A tryptophan, the lone helical residue in a site otherwise built from loops and strands, marked the surface of the target, a bacterial ChrR-like cupin domain-containing protein.

Target sequence: MTLAPERPDSTPMPTPVESPGAVHARFGTTFADGSELVHAGDVPWTPWGMPGTHFKLLHVDDDSSLMVFLLRVEPGTVAALHKHYGAAHAFTLQGWWGYDDRYVGEGEYIKEAGGITHMPVVSPEGTTMLAFGYGPIAGVDEDGTVLGVIDIDWMYEAAKANGAADHIRRTGAAAG

The starting design was a 64-residue minibinder with two helices joined by a loop.

Starting sequence: MTEAERAELEQAEREIAELKAQIAEYVKERGPRPDDEEYRRLVKAYQKVSPIWQRLWFKKQASQ

The two are predicted to dock like this:
């Protein structure tokens, strides 16, 4: 899904000139200056570690433990109990999600502190968001027992197995 | 992953799909209503199945 349909009066995007030193992958380009461009529309959705959720991995930074991804949540999904080990940031692209005293609709941003889980509900049409997560996310039960871990390695290997990681660069020992 | 565990995961997936449809319909008609007994029942049922799904699903992923 795109953020918005094409408008009749949109100025066409120019054809870019060749960029010396660029590395082209199936879903994007890494430029010589270190910038990265991802054509997210071309990236397949990969099942995520909670029921009714899928992701598109956009970028990882192994040094800071950062995962950047699109997250899609199906209607009627109740978020599984989980623990964030670092901060998470989200910007809602479509629909809304939230709980109790806070709801995050299209064009809105929230920073979520690490720690205690919540049970968000999503709009009847589902929701899509751009997410930035630092550190791993663990699915837990009511006693705090870890049921599964979603970290950079898990996201990358899941996306790779789904043919959805050609644009993702890993560094250091994690690259190997 | 054993055949029994695979069957258990498939059952959890079916239960979640049924509960998702009911929750989505409820939210479409009435919005989220944590003060409503029927809404709480649906969410609680989902929450009971979700950890079973998650444990088995991650086990399945590890065996691939």
């Amino acid at each position: 899904m795109t953020l918005a349909p094409e408008r009749p009066d949109s100025t066409p995007m120019p054809t870019p000139v060749e960029s010396p030193g660029a590395v082209h992958a199936r879903f994007g380009t890494t430029f010589a200056d270190g910038s990265e461009l991802v054509h997210a529309g071309d990236v397949p959705w990969t099942p995520w570690g909670m029921p009714g959720t899928h992701f598109k991995l956009l970028h990882v930074d192994d040094d800071s433990s950062l995962m950047v991804f699109l997250l899609r949540v199906e209607p009627g999904t109740v978020a599984a109990l989980h623990k964030h080990y670092g901060a998470a940031h989200a910007f809602t692209l479509q629909g809304w999600w939230g709980y109790d005293d806070r709801y995050v609709g299209e064009g809105e941003y929230i920073k979520e502190a690490g720690g205690i889980t919540h049970m968000p509900v999503v709009s009847p049409e589902g929701t899509t968001m751009l997410a930035f997560g630092y550190g791993p996310i663990a699915g837990v039960d009511e006693d705090g027992t870890v049921l599964g871990v979603i970290d950079i390695d898990w996201m990358y290997e899941a996306a790779k197995a789904n043919g959805a990681a050609d644009h993702i660069r890993r560094t250091g020992a994690a690259a190997g | 992953m054993t055949e029994a565990e695979r069957a258990e995961l498939e059952q959890a997936e079916r239960e979640i799909a049924e509960l998702k449809a009911q929750i989505a319909e409820y939210v479409k008609e009435r919005g989220p209503r944590p003060d409503d007994e029927e809404y709480r029942r649906l969410v609680k049922a989902y929450q009971k199945v979700s950890p079973i799904w998650q444990r088995l699903w991650f086990k399945k992923q590890a065996s691939q």

All outcomes were computed from predicted structures, and neither structures nor binding were measured. Each round was built on and compared with the reference, the best design up to that point.

Round 1 introduced K20F/Q54E/R55P/F58L, which was predicted to be severely damaging. In the reference, binder Lys20 formed a salt bridge with target Glu74, Gln54 hydrogen-bonded to the backbone of target Gly49, and Phe58 lay against a target patch including Ile150 and Trp154. The variant could not be placed reliably. Proline may have distorted helix 2, although no edit was isolated.

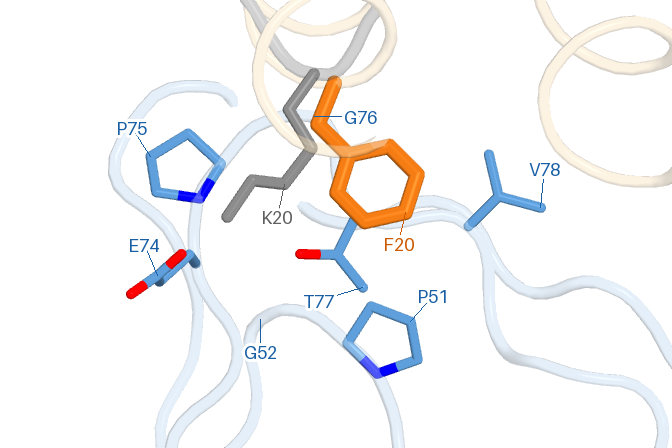
K20F overlaid on the earlier pose near target Glu74, Gly76 and Thr77, with the old side chain gray, the new one orange and target residues blue. Here and below, any dashes link polar atoms that lie close in one sampled model; only those that persist from model to model count as bonds in the text.

In round 2, P34Q/V43I/R55L/W57M was also predicted to be highly damaging. Binder Trp57, on helix 2, had covered target Pro47, Trp48, Gly49 and Trp154, whereas methionine found no lasting partner. The other edited positions kept their contacts, so loss of the broad indole ring was the likeliest cause, despite a new hydrogen bond from binder Gln61 to target Trp154.

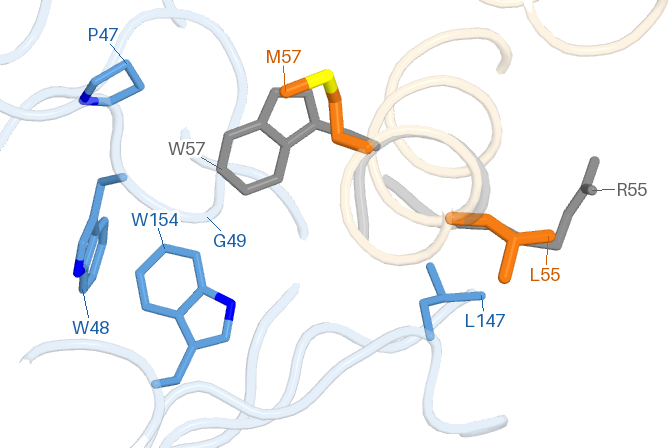
W57M and R55L with target Pro47, Trp48, Gly49, Leu147 and Trp154.

Y46Q, the only edit of round 3, was predicted to be damaging. The helix 2 tyrosine had rested on target Thr77 and Val78. Glutamine kept the Val78 contact and hydrogen-bonded to the target backbone at Gly76 and Val78, but these bonds apparently did not compensate for the missing ring.

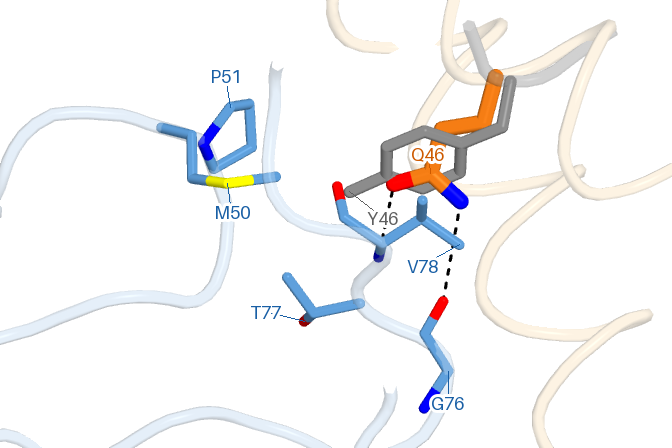
Y46Q beside target Gly76, Thr77 and Val78.

Round 4 tested K28F/Y46R/Q47R/R55M, a set predicted to be severely damaging. Binder Lys28, Tyr46 and Gln47 had met target Pro124, Val78 and Met119, respectively, and no dependable arrangement emerged for the variant. Adjacent arginines plausibly suited this largely nonpolar surface poorly.

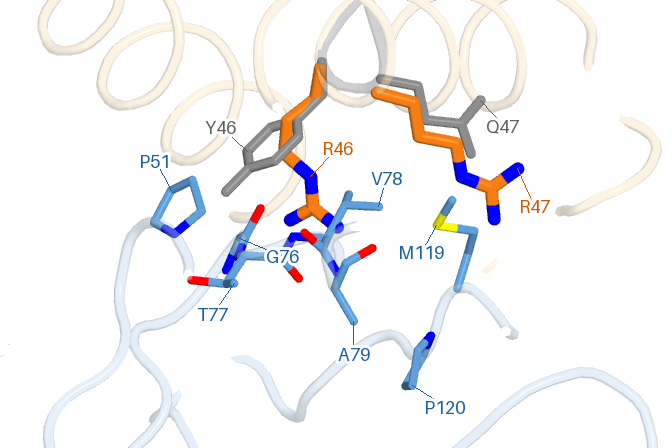
Y46R and Q47R superimposed on the earlier pose near target Thr77, Val78 and Met119.

For A24S/Y39F/Y46F/F58W in round 5, the predicted effect was again very damaging. Binder Ala24 had sat against target Pro75, and Phe58 against the target strand from Gly148 to Ile150. Tryptophan may have been too large there, but the binder's placement was too uncertain to tell.

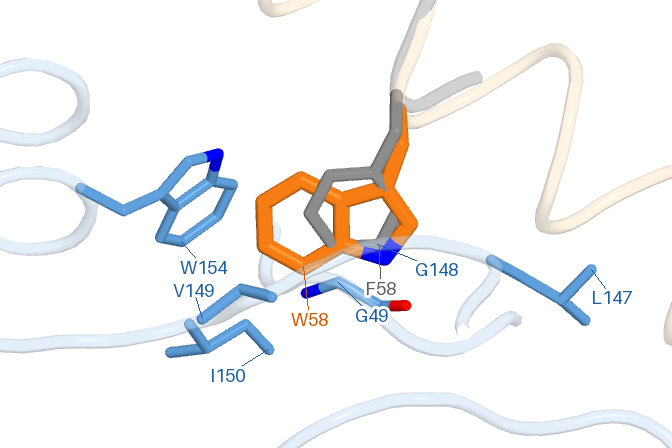
F58W overlaid on the earlier pose near target Gly148, Val149, Ile150 and Trp154.

Round 6 took Y39F alone, and it was predicted to be damaging. Tyr39, on binder helix 2, had only grazed target Val121, while phenylalanine packed against it. The closer contact did not explain the result; the hydroxyl may have mattered within the binder.

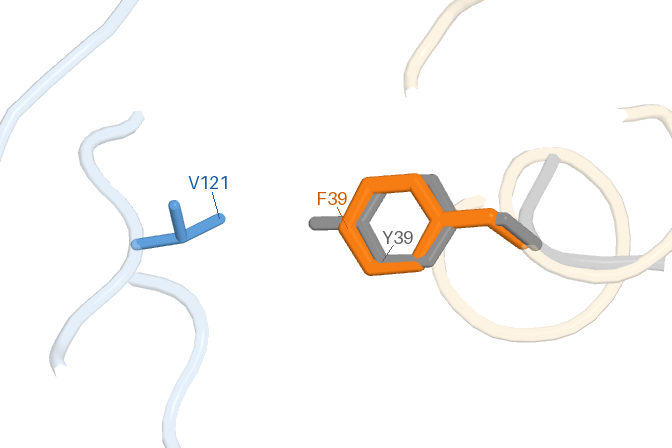
Y39F next to target Val121.

In round 7, I16F/K20R/A24L/F58W was predicted to be severely damaging. On binder helix 1, Ile16, Lys20 and Ala24 had engaged target Pro51, Glu74 and Pro75, respectively. Every edit added bulk, so crowding was a reasonable explanation, though the variant yielded no trustworthy complex to confirm it.

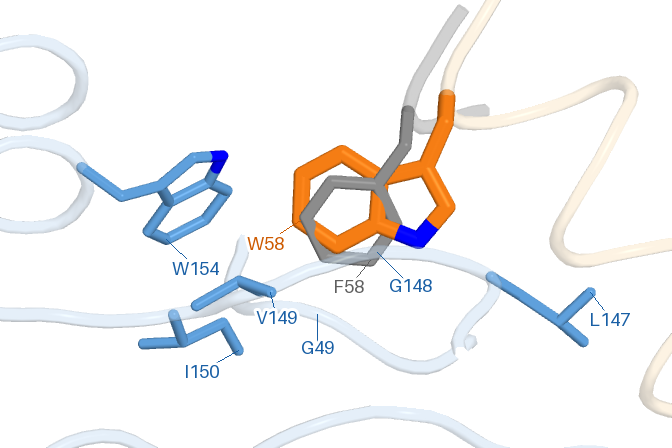
F58W with target Gly49, Ile150 and Trp154.

Round 8 made the edit K20Q, which was predicted to be advantageous. This helix 1 position gave up its salt bridge to target Glu74, stayed against Gly76, and now hydrogen-bonded to Thr77. A shorter, neutral amide seemed to fit this target loop better, perhaps because exposed salt bridges often contribute little. The variant became the reference.

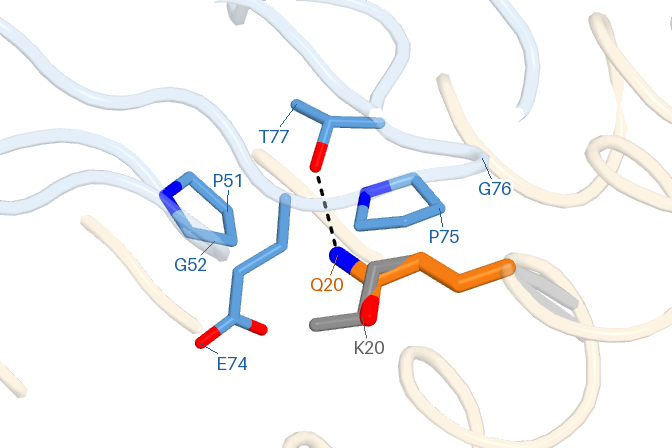
K20Q beside target Glu74, Gly76 and Thr77.

Applied to that reference in round 9, Y39F/V43L/Q54M/R55K was predicted to be highly damaging. On binder helix 2, position 43 moved from target Val78 to Met119, and Met54 met target Gly139 and Leu147 without the hydrogen bond to Gly49. On helix 1, Ile16 left target Pro51, Gln20 traded target Gly76 and Thr77 for Val78, and Ile23 also reached Val78. Together, the edits appeared to have shifted the whole binder.

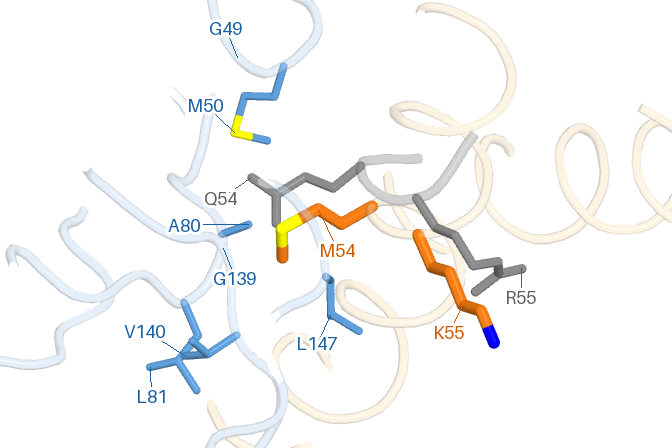
Q54M and R55K with target Gly49, Gly139 and Leu147.

Round 10 introduced P51F in binder helix 2, with a predicted effect that was severely damaging. The proline had only brushed target Asp141 and Leu147. The variant had no reliable placement, leaving no contacts to explain the loss.

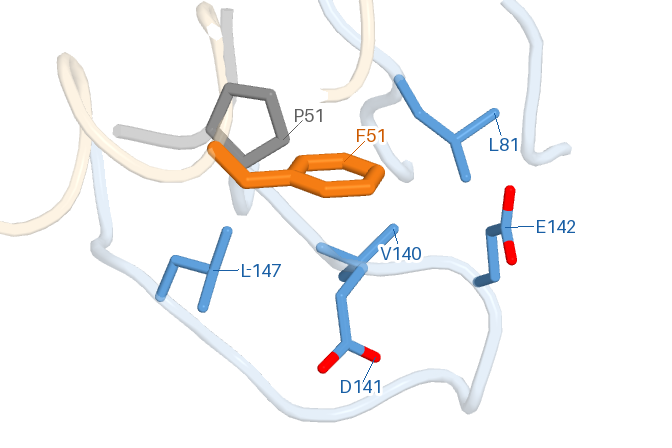
Binder P51F superimposed on the earlier pose near target Leu81, Val140, Asp141 and Leu147.

Q54I followed in round 11 and was predicted to be damaging. Isoleucine kept the contact with target Leu147 and added target Pro51, but its hydrocarbon side chain could not hydrogen-bond to the target's Gly49 backbone. In this background, that bond may have been worth more than the added packing.

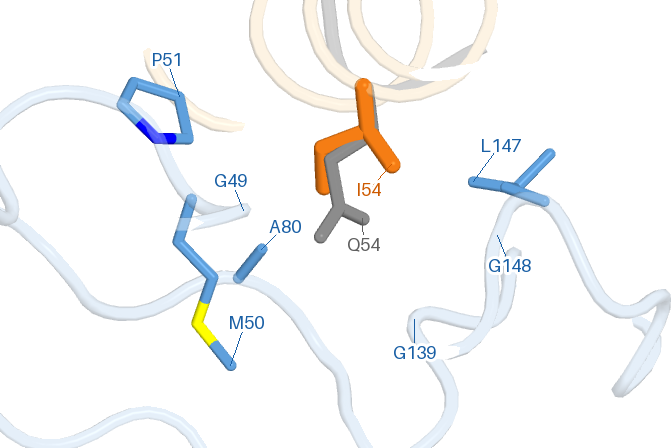
Q54I among target Gly49, Pro51 and Leu147.

In round 12, V27I was predicted to be highly damaging. Like valine, isoleucine on helix 1 lay against target Trp96 and Pro124, but distant binder Trp57 lost a hydrogen bond to the backbone of target Trp48. The extra carbon may have tilted the binder.

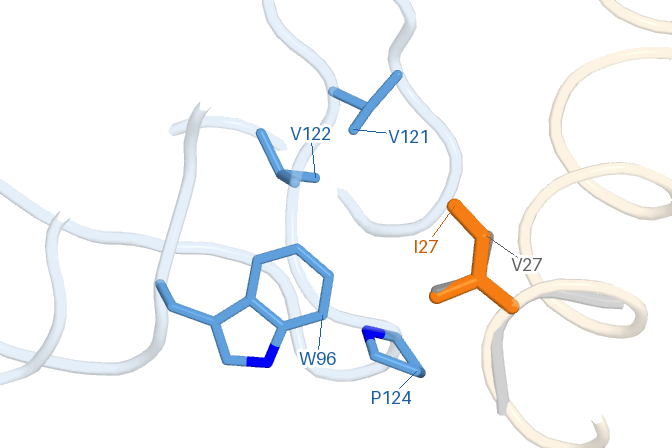
V27I beside target Trp96 and Pro124.

Round 13 combined K28R/P34S/P51F/Q54I, and the set was predicted to be advantageous. Binder Arg28 kept the contact with target Pro124, and Ser34, in the loop, hydrogen-bonded to target Asp100, which proline had scarcely reached. Phe51 spread over target Leu81, Val140, Asp141, Glu142 and Leu147. Ile54 retained Leu147 but lost the Gly49 bond, and binder Ile23 gained target Val78.

P51F and Q54I had each been damaging alone, so their effects depended on context. Lying one helical turn apart, they may have formed a joint hydrophobic surface around target Leu147, but the other edits could also have been responsible. All four were carried into the new reference.

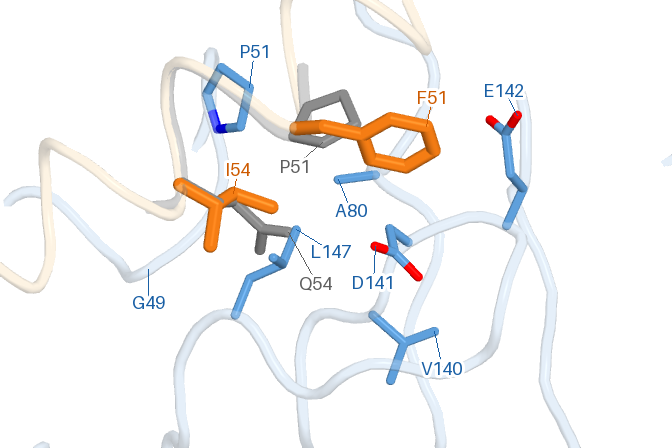
Q54I and P51F with target Val140, Asp141, Glu142 and Leu147.

V27I was repeated on this background in round 14 and was again predicted to be highly damaging. Where valine had met target Trp96 and Pro124, the variant gave no credible complex, consistent with little spare room there.

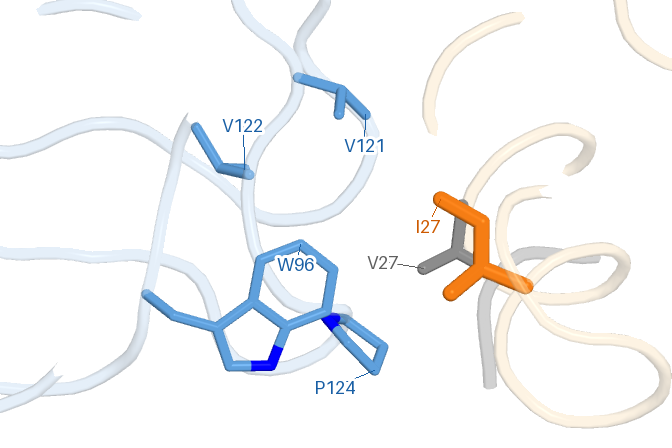
V27I overlaid on the earlier pose near target Trp96 and Pro124.

Round 15 tested A21E, which was predicted to be severely damaging. Neither residue at this helix 1 position touched the target consistently, so contacts offered no explanation. An effect on the binder's own fold or charge was possible.

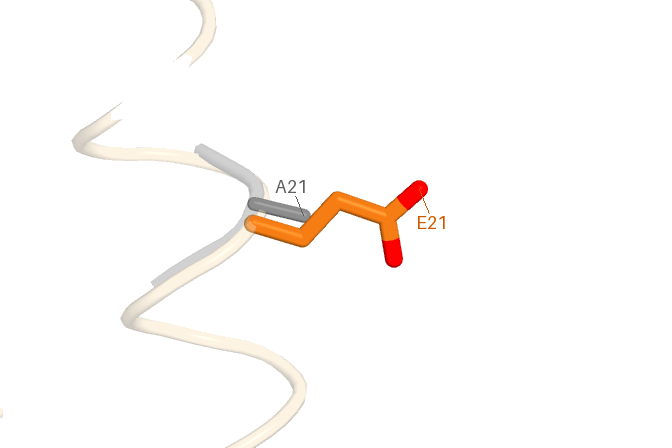
A21E, with no target residue near enough to be drawn.

For round 16, Q20M/V27T/P32I/R55M was predicted to be very damaging. The edits removed the amide bonded to target Thr77, put a hydroxyl where valine had met target Trp96, and replaced the loop proline that lay on target Trp96, Tyr103 and Val121. The variant could not be positioned with confidence, and any of these changes may have contributed.

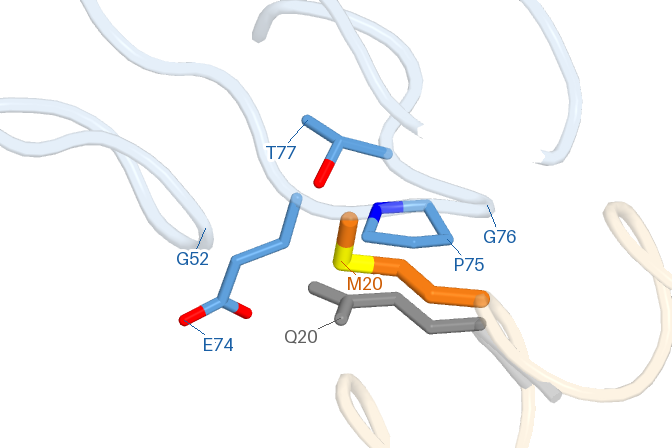
Q20M superimposed on the earlier pose near target Glu74, Gly76 and Thr77.

R33D, in round 17, was predicted to be tolerated, with essentially no change. Neither side chain at this binder loop position held a target contact, which probably allowed the charge reversal. The edit was not retained.

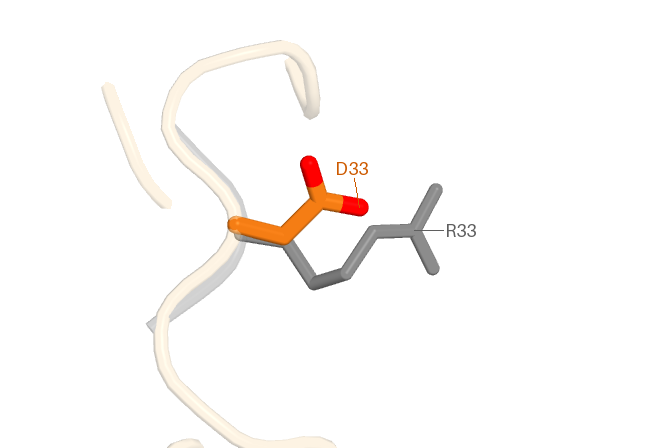
R33D, with no target residue within drawing distance.

Round 18 introduced A24T, and the predicted effect was severely damaging. On helix 1, threonine kept target Pro75, added Pro124 and hydrogen-bonded to the Gly76 backbone. On helix 2, however, Val43 lost target Val78, Phe51 lost target Leu147 as Phe58 gained it, and Trp57 exchanged target Pro47 for Gly49 and Trp154. The branched side chain seemed to gain local contacts at the expense of the wider fit.

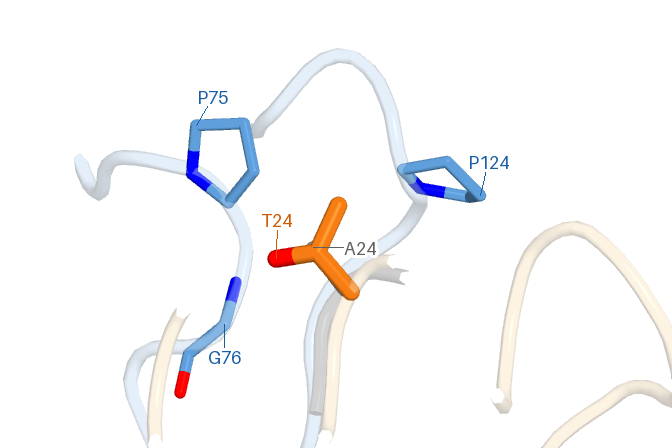
A24T beside target Pro75, Gly76 and Pro124.

The best design overall was that of round 13, carrying K20Q/K28R/P34S/P51F/Q54I. Its interface was modelled with confidence, and its edits together were predicted to be strongly advantageous relative to the start.

Final sequence: MTEAERAELEQAEREIAELQAQIAEYVRERGPRSDDEEYRRLVKAYQKVSFIWIRLWFKKQASQ

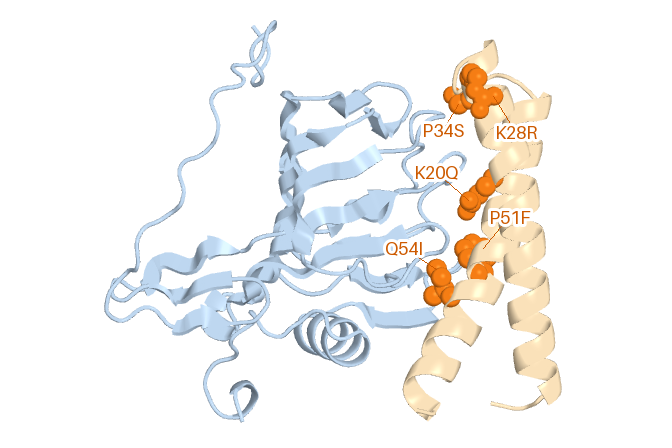
The final complex, with the target pale blue, the binder pale orange and side chains that differ from the start as orange spheres.

On binder helix 1, the predictions favored compact side chains along the target's Pro75 to Val78 loop and beside its Trp96: a neutral amide at 20, alanine at 24 and valine at 27. The preferred binder loop offered Pro32 to target Trp96 and Tyr103, and a Ser34 hydroxyl to target Asp100. Helix 2 carried the aromatic surface, with Tyr46 on target Thr77 and Val78, Trp53 and Trp57 along target Pro47 to Pro51, and Phe58 against target Trp154. Hydrophobic Phe51 and Ile54 near target Leu147 were favored only together, in a set with Arg28 and Ser34. The predictions argued against added bulk at binder positions 24 and 27, glutamate at 21, removal of the Tyr39 hydroxyl, and loss of the ring at 46 or, probably, 57, even where the replacement made new contacts.